Editing a minibinder against a Pseudomonas monooxygenase family protein

The binder covers a helix on the target, the loop that follows it and the start of a strand. This surface belongs to an antibiotic biosynthesis monooxygenase family protein from Pseudomonas, and it mixes polar side chains, nonpolar patches and exposed backbone. All structures and binding changes here are computed, not measured.

Target: MFARVMTIQIQSGKLEEATAVYRDYVLPVARQQKGFVSALLLTDARTGKAVSTTVWETEANQNADAANGYIQRELARIGTLIVTPPTQEAFEVSVHTYS

Starting binder, 66 residues: MSKELKKLVDEAFEEFQKKYGKEIKNASKSKKVVYFAWFLARFLKEKGLDPKIAEPARKDLEKYFD

The predicted pose of the binder on its target:
């Protein structure tokens, strides 16, 4: 399994709006992509920092999602709430579990 | 993508390169596309446009870095 981790800074006072856009518009589309496993949006209300982790079955599934430009589609919905260029990193998932 | 949309994305790319070209010079293609997609959304909003109009161009953004 492979993960994409995006680190973003949300505009002051917009954290609830950004969370709702992610939950209601971004996540439903991501869940429909081939090889989608799970997603987690972490937020810190004190700083407006957010971290999005999206897990894919294979590296090929993750690369196909990027090649289809769904990151552009996501940023078209939430990017205006992000005040600095987002960063992203890719990882192989060594441990993945649910309680 | 339409000729009108292409003109907007090309203009956004020119401005993007002025502001971030040095910063991303050695970045991976994936990082460059993420930065540009974020910039494009804000660029369109600043022009009073809905950033979702760029969805037809979503597969073409990486070609700007070929």
């Amino acid at each position: 399994m492979f993960a994409r981790v995006m680190t973003i800074q949300i505009q002051s006072g917009k954290l609830e709006e950004a969370t709702a856009v992610y939950r209601d518009y971004v996540l439903p589309v991501a869940r429909q992509q081939k090889g989608f496993v799970s997603a987690l949006l972490l937020t810190d209300a004190r700083t407006g920092k957010a971290v999005s982790t999206t897990v894919w079955e294979t590296e090929a599934n993750q690369n196909a999602d990027a090649a289809n430009g769904y990151i552009q589609r996501e940023l078209a919905r939430i990017g205006t709430l992000i005040v600095t260029p987002p960063t992203q990193e890719a990882f192989e998932v060594s441990v993945h579990t649910y309680s | 993508m339409s000729k009108e949309l292409k003109k907007l994305v090309d203009e956004a790319f020119e401005e993007f390169q002025k502001k971030y070209g040095k910063e991303i010079k050695n970045a991976s293609k994936s990082k460059k596309v993420v930065y540009f997609a974020w910039f494009l959304a804000r660029f369109l909003k600043e022009k009073g446009l809905d950033p979702k109009i760029a969805e037809p161009a979503r597969k073409d953004l990486e070609k700007y870095f070929d």

The covered stretch runs from Ala67 to Gln88, with Met6 nearby. These are target residues, and all others named belong to the binder, which meets them mainly through its second and third helices. Each mutant is compared with the parent sequence, the best design up to that point.

Mutant 1. A37G removes a methyl group in the second helix that rests against target Gln72 and Leu75. Predicted affinity goes down. No reliable bound arrangement emerges, so new contacts cannot be read. Glycine probably leaves a gap and makes the helix less stable. The parent sequence stays.

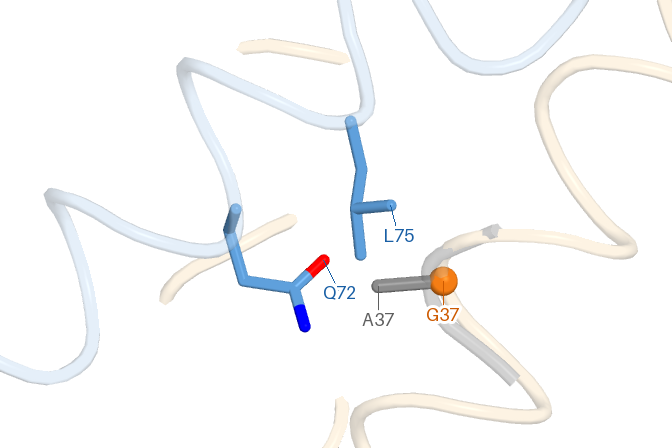
A37G beside target Gln72 and Leu75, with the old side chain gray, the new one orange and target residues blue. These views use one predicted model apiece and draw its polar contacts as dashes; the text follows the consensus of the predictions, so the two can differ.

Mutant 2. Y35W+P51V changes Tyr35, which lies against target Pro85, and Pro51, which meets Ala76 from the third helix. With both in place, the binder is predicted to underperform the parent sequence. The new residues keep those partners, Trp35 adds a hydrogen bond to the Pro86 backbone, and Trp38 reaches Leu75. However, the Glu55 salt bridge to Arg73, the Arg58 hydrogen bond to Asn68 and the Ala37 contact with Gln72 disappear. Replacing proline may shift the third helix, though neither edit is isolated. The pair is dropped.

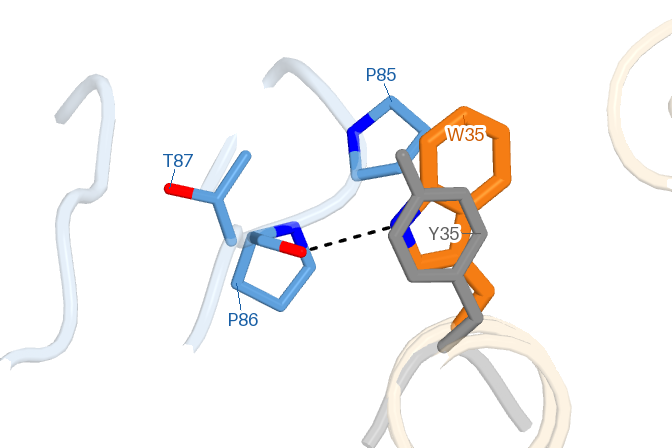
Y35W with target Pro85, Pro86 and Thr87.

Mutant 3. Y35W+R58A combines the same edit over Pro85 with shortening of Arg58, which hydrogen-bonds to the target's Asn68 backbone and touches Asn68, Gly69 and Gln72. This binder is expected to stick better than the parent sequence. Trp35 again donates a hydrogen bond to Pro86, and Ala58 stays against Gly69 and Gln72. Pro51 gains Thr80, while Glu55 loses its bridge to Arg73. The broader ring may suit the prolines, and alanine may ease crowding near the positive Arg73, but the credit cannot be divided. Both edits carry forward.

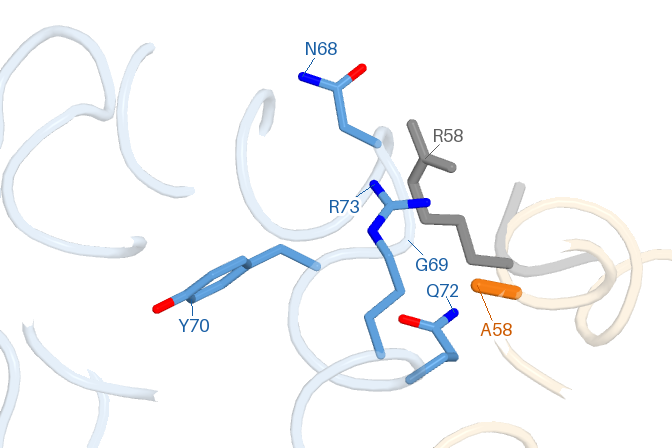
R58A with target Asn68, Gly69, Tyr70, Gln72 and Arg73.

Mutant 4. A27L enlarges a binder loop residue that has no consistent contact with the target. The variant probably binds more strongly, according to the prediction. Leu27 also stays clear of the target, while nearby Lys31 comes to rest on Gln88 and Ser30 loses a hydrogen bond to it. The contacts do not explain the gain, which may come indirectly from the loop's shape. A27L joins the parent sequence.

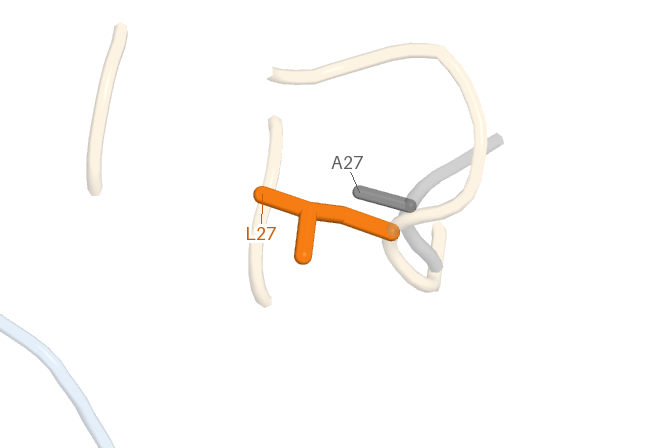
A27L, with no target residue close enough to draw.

Mutant 5. K59L removes the charge from a third-helix residue lying against target Asn68. Swapped into the parent sequence, it leaves predicted binding about the same. Leu59 keeps that contact, and the Ala58 backbone gains a hydrogen bond to Gln72. In this arrangement, a hydrocarbon chain seems enough to meet Asn68. Lys59 is retained.

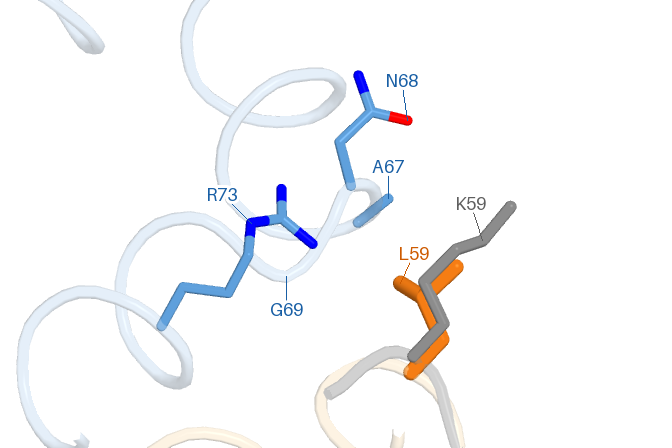
K59L with target Ala67, Asn68, Gly69 and Arg73.

Mutant 6. P51W puts a large aromatic ring in place of the proline that now touches target Thr80. The modelled interface becomes much weaker. Trp51 lies against Arg77, which Lys52 no longer touches. Fresh contacts from Val34 to Leu75, Ala41 to Ala76 and Ala58 to Gln72 do not compensate. Together with mutant 2, this suggests that compact, rigid proline helps seat the third helix. Pro51 stays.

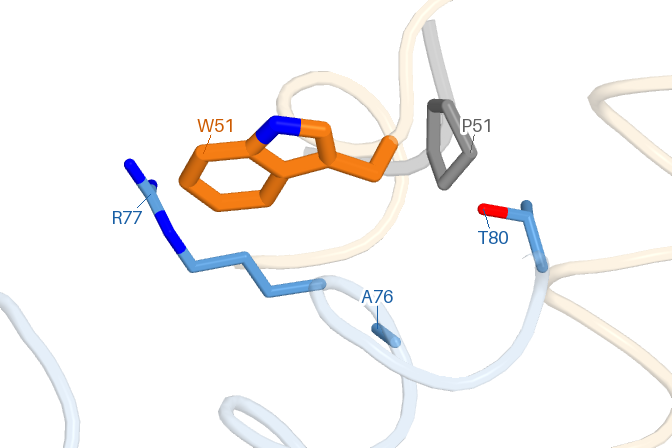
P51W with target Ala76, Arg77 and Thr80.

Mutant 7. W38L+R42Q alters the residues facing the target loop. Trp38 spreads over Gly79, Ile82, Thr84, Pro85 and Pro86 and hydrogen-bonds to the Ile82 backbone, while Arg42 bonds to the backbone of Thr80 and Ile82. Predicted affinity falls sharply, and the binder has no dependable placement. Leucine lacks the broad ring and its NH donor, and glutamine lacks arginine's reach and charge. Either loss could be responsible, and neither edit is kept.

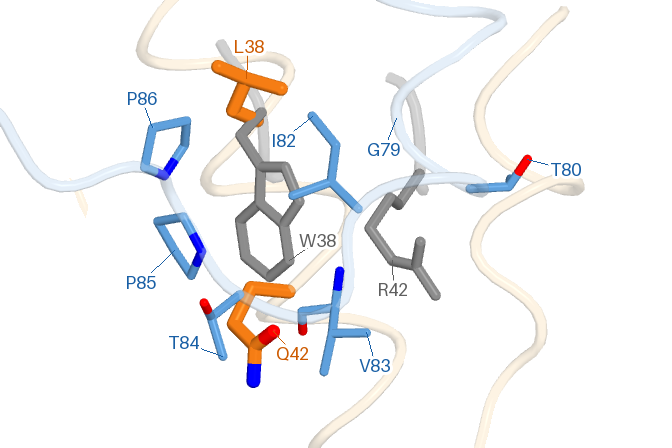
W38L+R42Q with target Gly79, Thr80 and Ile82 through Pro86.

Mutant 8. V34S makes a polar residue of the valine that sits against target Pro86. With serine in place, the binder is predicted to fall short of the parent sequence. Ser34 hydrogen-bonds to Gln88 but gives up Pro86. A bond that must compete with water is probably a poor trade for a snug nonpolar contact. Val34 remains.

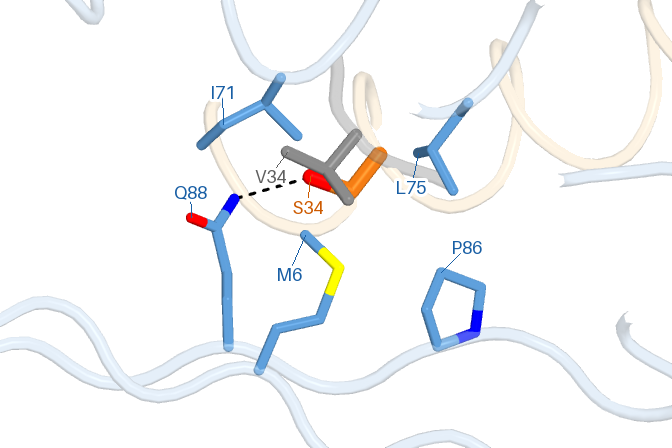
V34S with target Met6, Ile71, Leu75, Pro86 and Gln88.

Mutant 9. A58E introduces an acid where alanine currently touches target Gly69 and Arg73. The binder bearing it is expected to stick less well than the parent sequence. Glu58 forms a salt bridge with Arg73 and meets Gly69 and Gln72, while Pro51 loses Thr80. Since arginine is also absent from the better design, this position may simply suit a short side chain, whatever charges are nearby. Ala58 is kept.

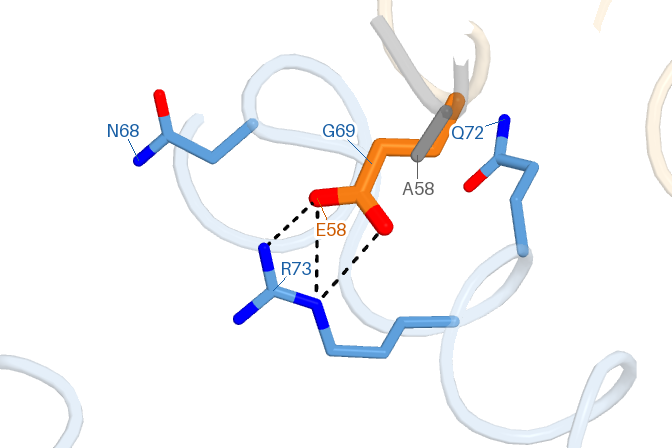
A58E with target Asn68, Gly69, Gln72 and Arg73.

Mutant 10. Y20W+A41V enlarges both Tyr20, which reaches target Pro85 from the first helix, and Ala41, which faces Gly79. This variant is predicted to bind less strongly. Trp20 keeps Pro85, and Val41 spreads across Ala76, Gly79 and Thr80. Yet Ala37 leaves Leu75, and the hydrogen bonds from Trp35 to Pro86 and from the Ser30 backbone to Gln88 are lost. Extra bulk at either position may lift the second helix. The pair is set aside.

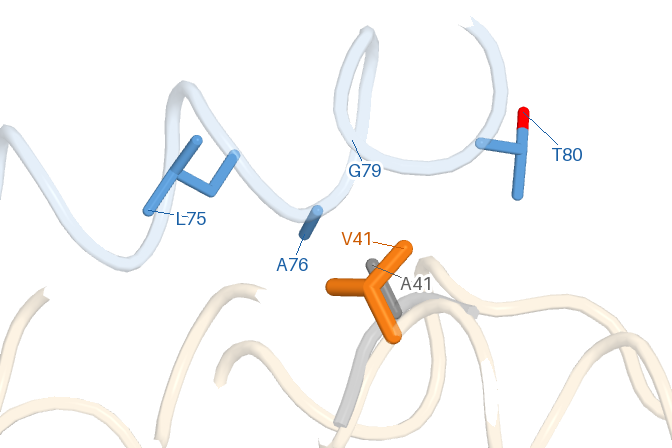
A41V with target Leu75, Ala76, Gly79 and Thr80.

Mutant 11. V34L+K59S lengthens the residue on target Pro86 and shortens the one on Asn68. Swapped into the parent sequence, the pair impairs computed binding. Leu34 reaches Leu75, Pro86, Thr87 and Gln88, whereas Ser59 holds no steady contact. Tyr20 slips off Pro85, and Lys31 and the Ser30 backbone lose Gln88. Leucine may displace its neighbors, though losing Asn68 could also matter. The parent sequence is unchanged.

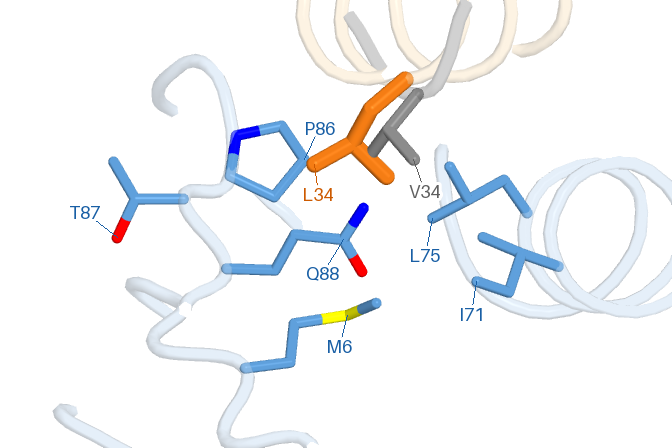
V34L with target Met6, Ile71, Leu75, Pro86, Thr87 and Gln88.

Mutant 12. K45Y replaces a flexible second-helix lysine that leans on target Thr80. Under this edit, the interface is predicted to weaken. Tyr45 still meets Thr80, but Pro51 no longer does, and the Ser30 backbone bond to Gln88 disappears. The stiff ring finds no new partner and may crowd this edge of the site. Lys45 stays.

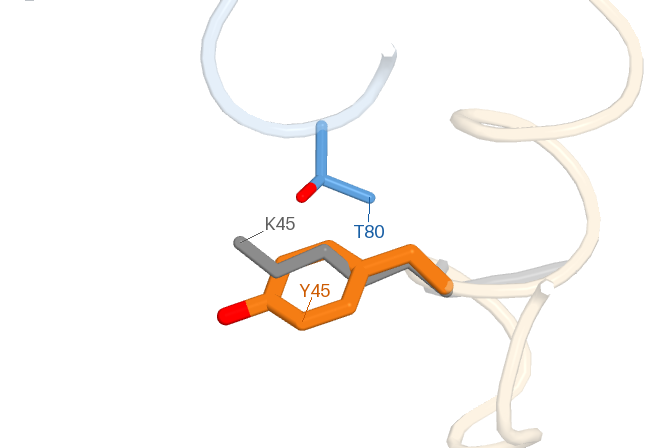
K45Y with target Thr80.

Mutant 13. K31V+L61F edits Lys31, which touches target Gln88, and Leu61, which touches Gln72. Computed affinity drops steeply. Val31 only grazes Gln88, while Phe61 keeps Gln72. The Ser30 backbone loses Gln88, Pro51 loses Thr80 and Ala58 loses Gly69. Such scattered losses suggest that the whole binder shifts, perhaps through poor polar pairing at 31, bulk at 61 or both. Neither edit carries forward.

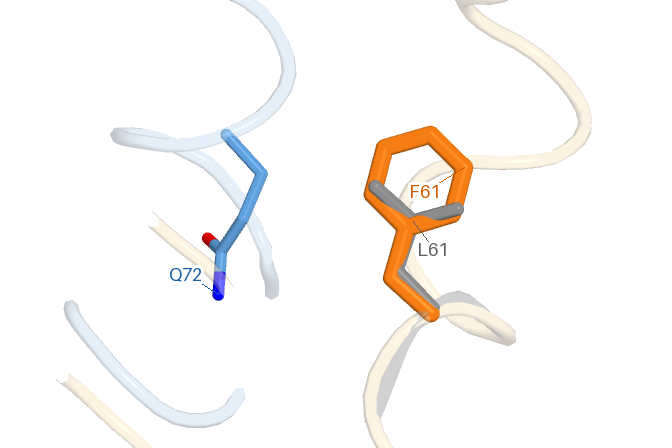
L61F with target Gln72.

Mutant 14. E55D shortens a third-helix acid that now lies against target Arg73 and forms a salt bridge with Arg77. With it in place, the binder is predicted to outperform the parent sequence. Asp55 keeps both interactions. Pro51 moves from Thr80 to Ala76, the Ala58 backbone bonds to Gln72, and Ala41 leaves Gly79. The shorter chain may hold the same charge pair with less flexibility and let the helix settle differently. E55D enters the parent sequence.

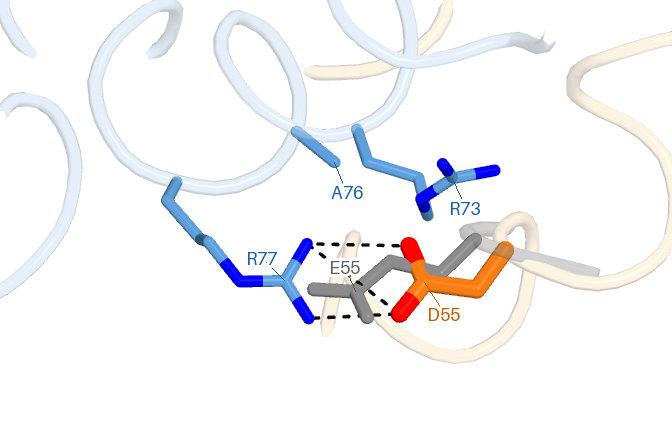
E55D with target Arg73, Ala76 and Arg77.

Mutant 15. R42W+K52F substitutes aromatic rings for Arg42, bonded to the target backbone at Thr80 and Ile82, and Lys52, which lies along Arg77. This binder is expected to stick far worse than the parent sequence. Its position on the target is too uncertain to assign contacts. Tryptophan probably cannot reproduce arginine's spread of hydrogen-bond donors, although Phe52 may share the blame. Both edits are discarded.

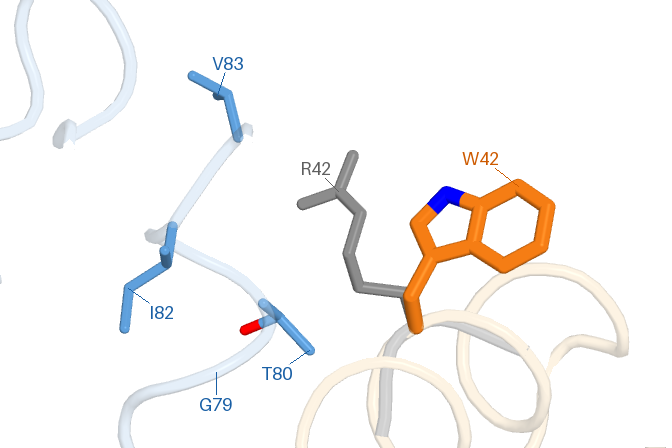
R42W laid onto the earlier design's pose, with target Gly79, Thr80, Ile82 and Val83.

Mutant 16. A37I+R42D enlarges the alanine against target Gln72 and Leu75 and reverses the charge facing the Thr80 and Ile82 backbone. The variant probably binds much less strongly, by this prediction. Again no convincing complex results. Aspartate cannot donate hydrogen bonds to backbone carbonyls, and isoleucine may overfill a space where glycine also fares poorly. The effects cannot be separated, and the parent sequence stands.

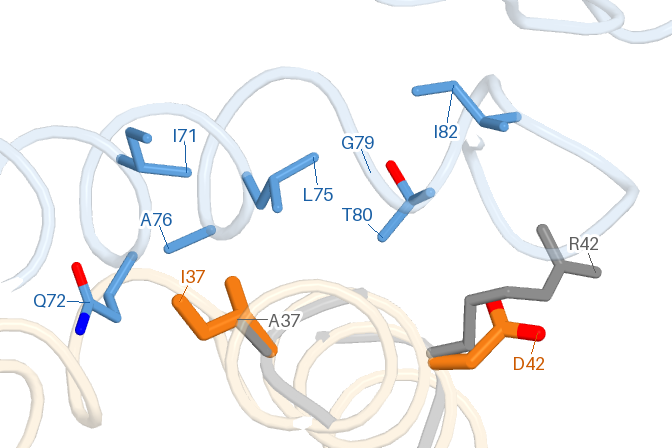
A37I+R42D laid onto the earlier design's pose, with target Ile71, Gln72, Leu75, Ala76, Gly79, Thr80 and Ile82.

Mutant 17. K59L again replaces the lysine on target Asn68, now with Asp55 present. Swapped into this parent sequence, it reduces predicted binding. Leu59 leaves Asn68 and just brushes Gln72. Asp55 trades its close fit against Arg73 for a salt bridge, Trp38 bonds to the Gly79 backbone, and the Ala54 backbone bonds to Gln72. Val33 loses Gln72, and the Ser30 backbone loses Gln88. Set beside mutant 5, this suggests that leucine is tolerated only while the Asn68 contact survives. Lys59 remains.

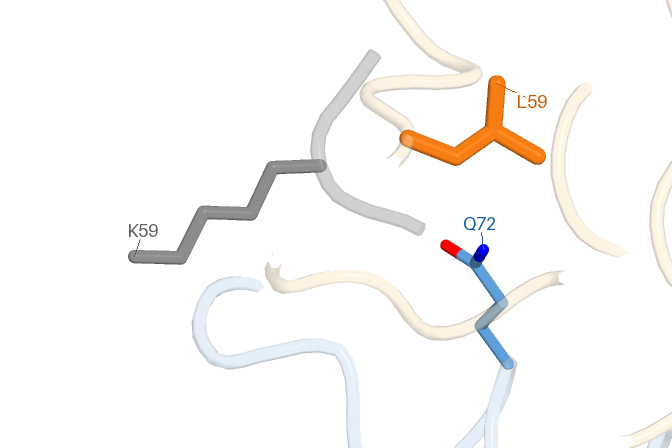
K59L with target Gln72, showing the old binder laid onto the new pose.

Mutant 18. L61W enlarges the third-helix leucine that rests on target Gln72. The interface is expected to become weaker. Trp61 keeps Gln72, Ala58 also settles against it, and Val34 gains Leu75. These contacts do not account for the decline, though it agrees with mutant 13 in suggesting that a ring fits poorly here. Leu61 is retained.

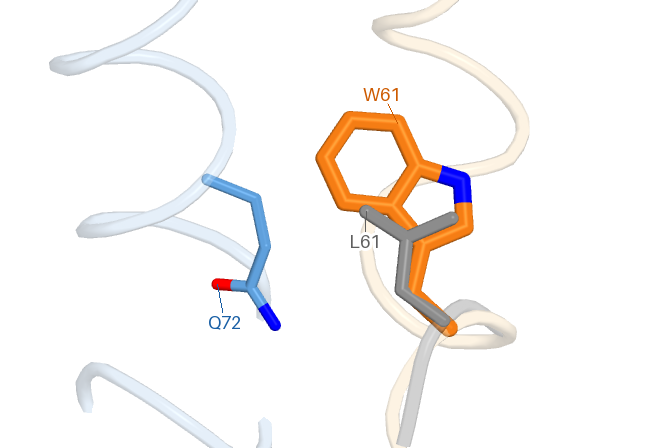
L61W with target Gln72.

Mutant 19. K31D+K52T replaces the lysines lying against target Gln88 and Arg77. Predicted affinity goes up. Asp31 hydrogen-bonds to Gln88, Ser30 regains a hydrogen bond there, and Thr52 keeps the Arg77 contact. Aspartate suits the glutamine's amide, and removing a positive charge beside Arg77 may reduce repulsion, but neither edit is tested alone. Both carry forward.

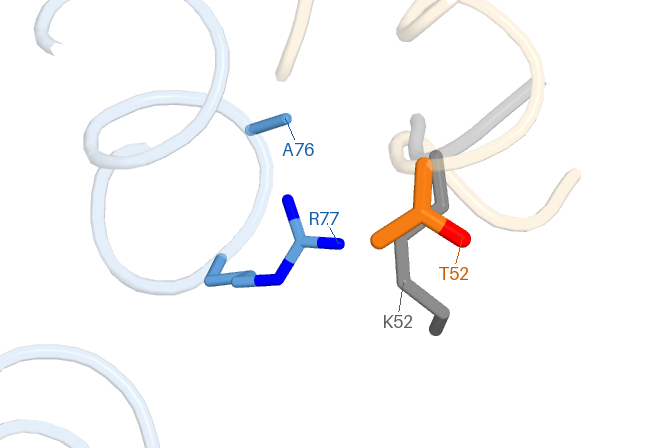
K52T with target Ala76 and Arg77.

The best design overall is mutant 19, which carries A27L+K31D+Y35W+K52T+E55D+R58A. It is predicted to bind far better than the starting binder, with a confidently modelled interface.

Final binder: MSKELKKLVDEAFEEFQKKYGKEIKNLSKSDKVVWFAWFLARFLKEKGLDPTIADPAAKDLEKYFD

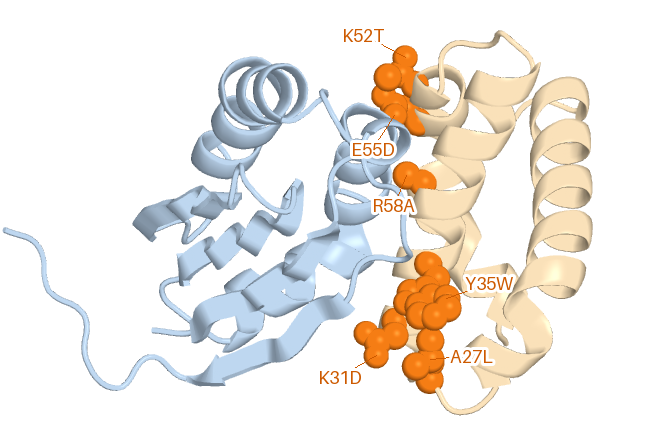
The final complex, with the target pale blue, the binder pale orange and side chains that differ from the start as orange spheres.

Against the target loop, the predictions favor aromatic cover and hydrogen-bond donors. Trp38 spans the stretch from Gly79 to Pro86, Trp35 and Tyr20 meet Pro85, and Arg42 bonds to the Thr80 and Ile82 backbone. Every mutant lacking Arg42 loses its reliable placement, although each carries a second edit. Val34 supplies a modest nonpolar contact with Pro86, while short polar residues at 30 and 31 suit Gln88.

Along the target helix, the predictions favor compact residues: Ala37 against Gln72 and Leu75, Pro51 against Ala76, and Ala58 against Gly69. The arginine-bearing face suits a short acid at 55 and accepts neutral threonine at 52. Lys45, Lys59 and Leu61 hold the edges at Thr80, Asn68 and Gln72, and Leu27 appears to help from outside the interface.

The predictions argue against glycine at 37, serine at 34, glutamate at 58 and aromatic rings at 45, 51 or 61. On this surface, an added contact or salt bridge often fails to improve predicted binding, especially when the new side chain unsettles its neighbors.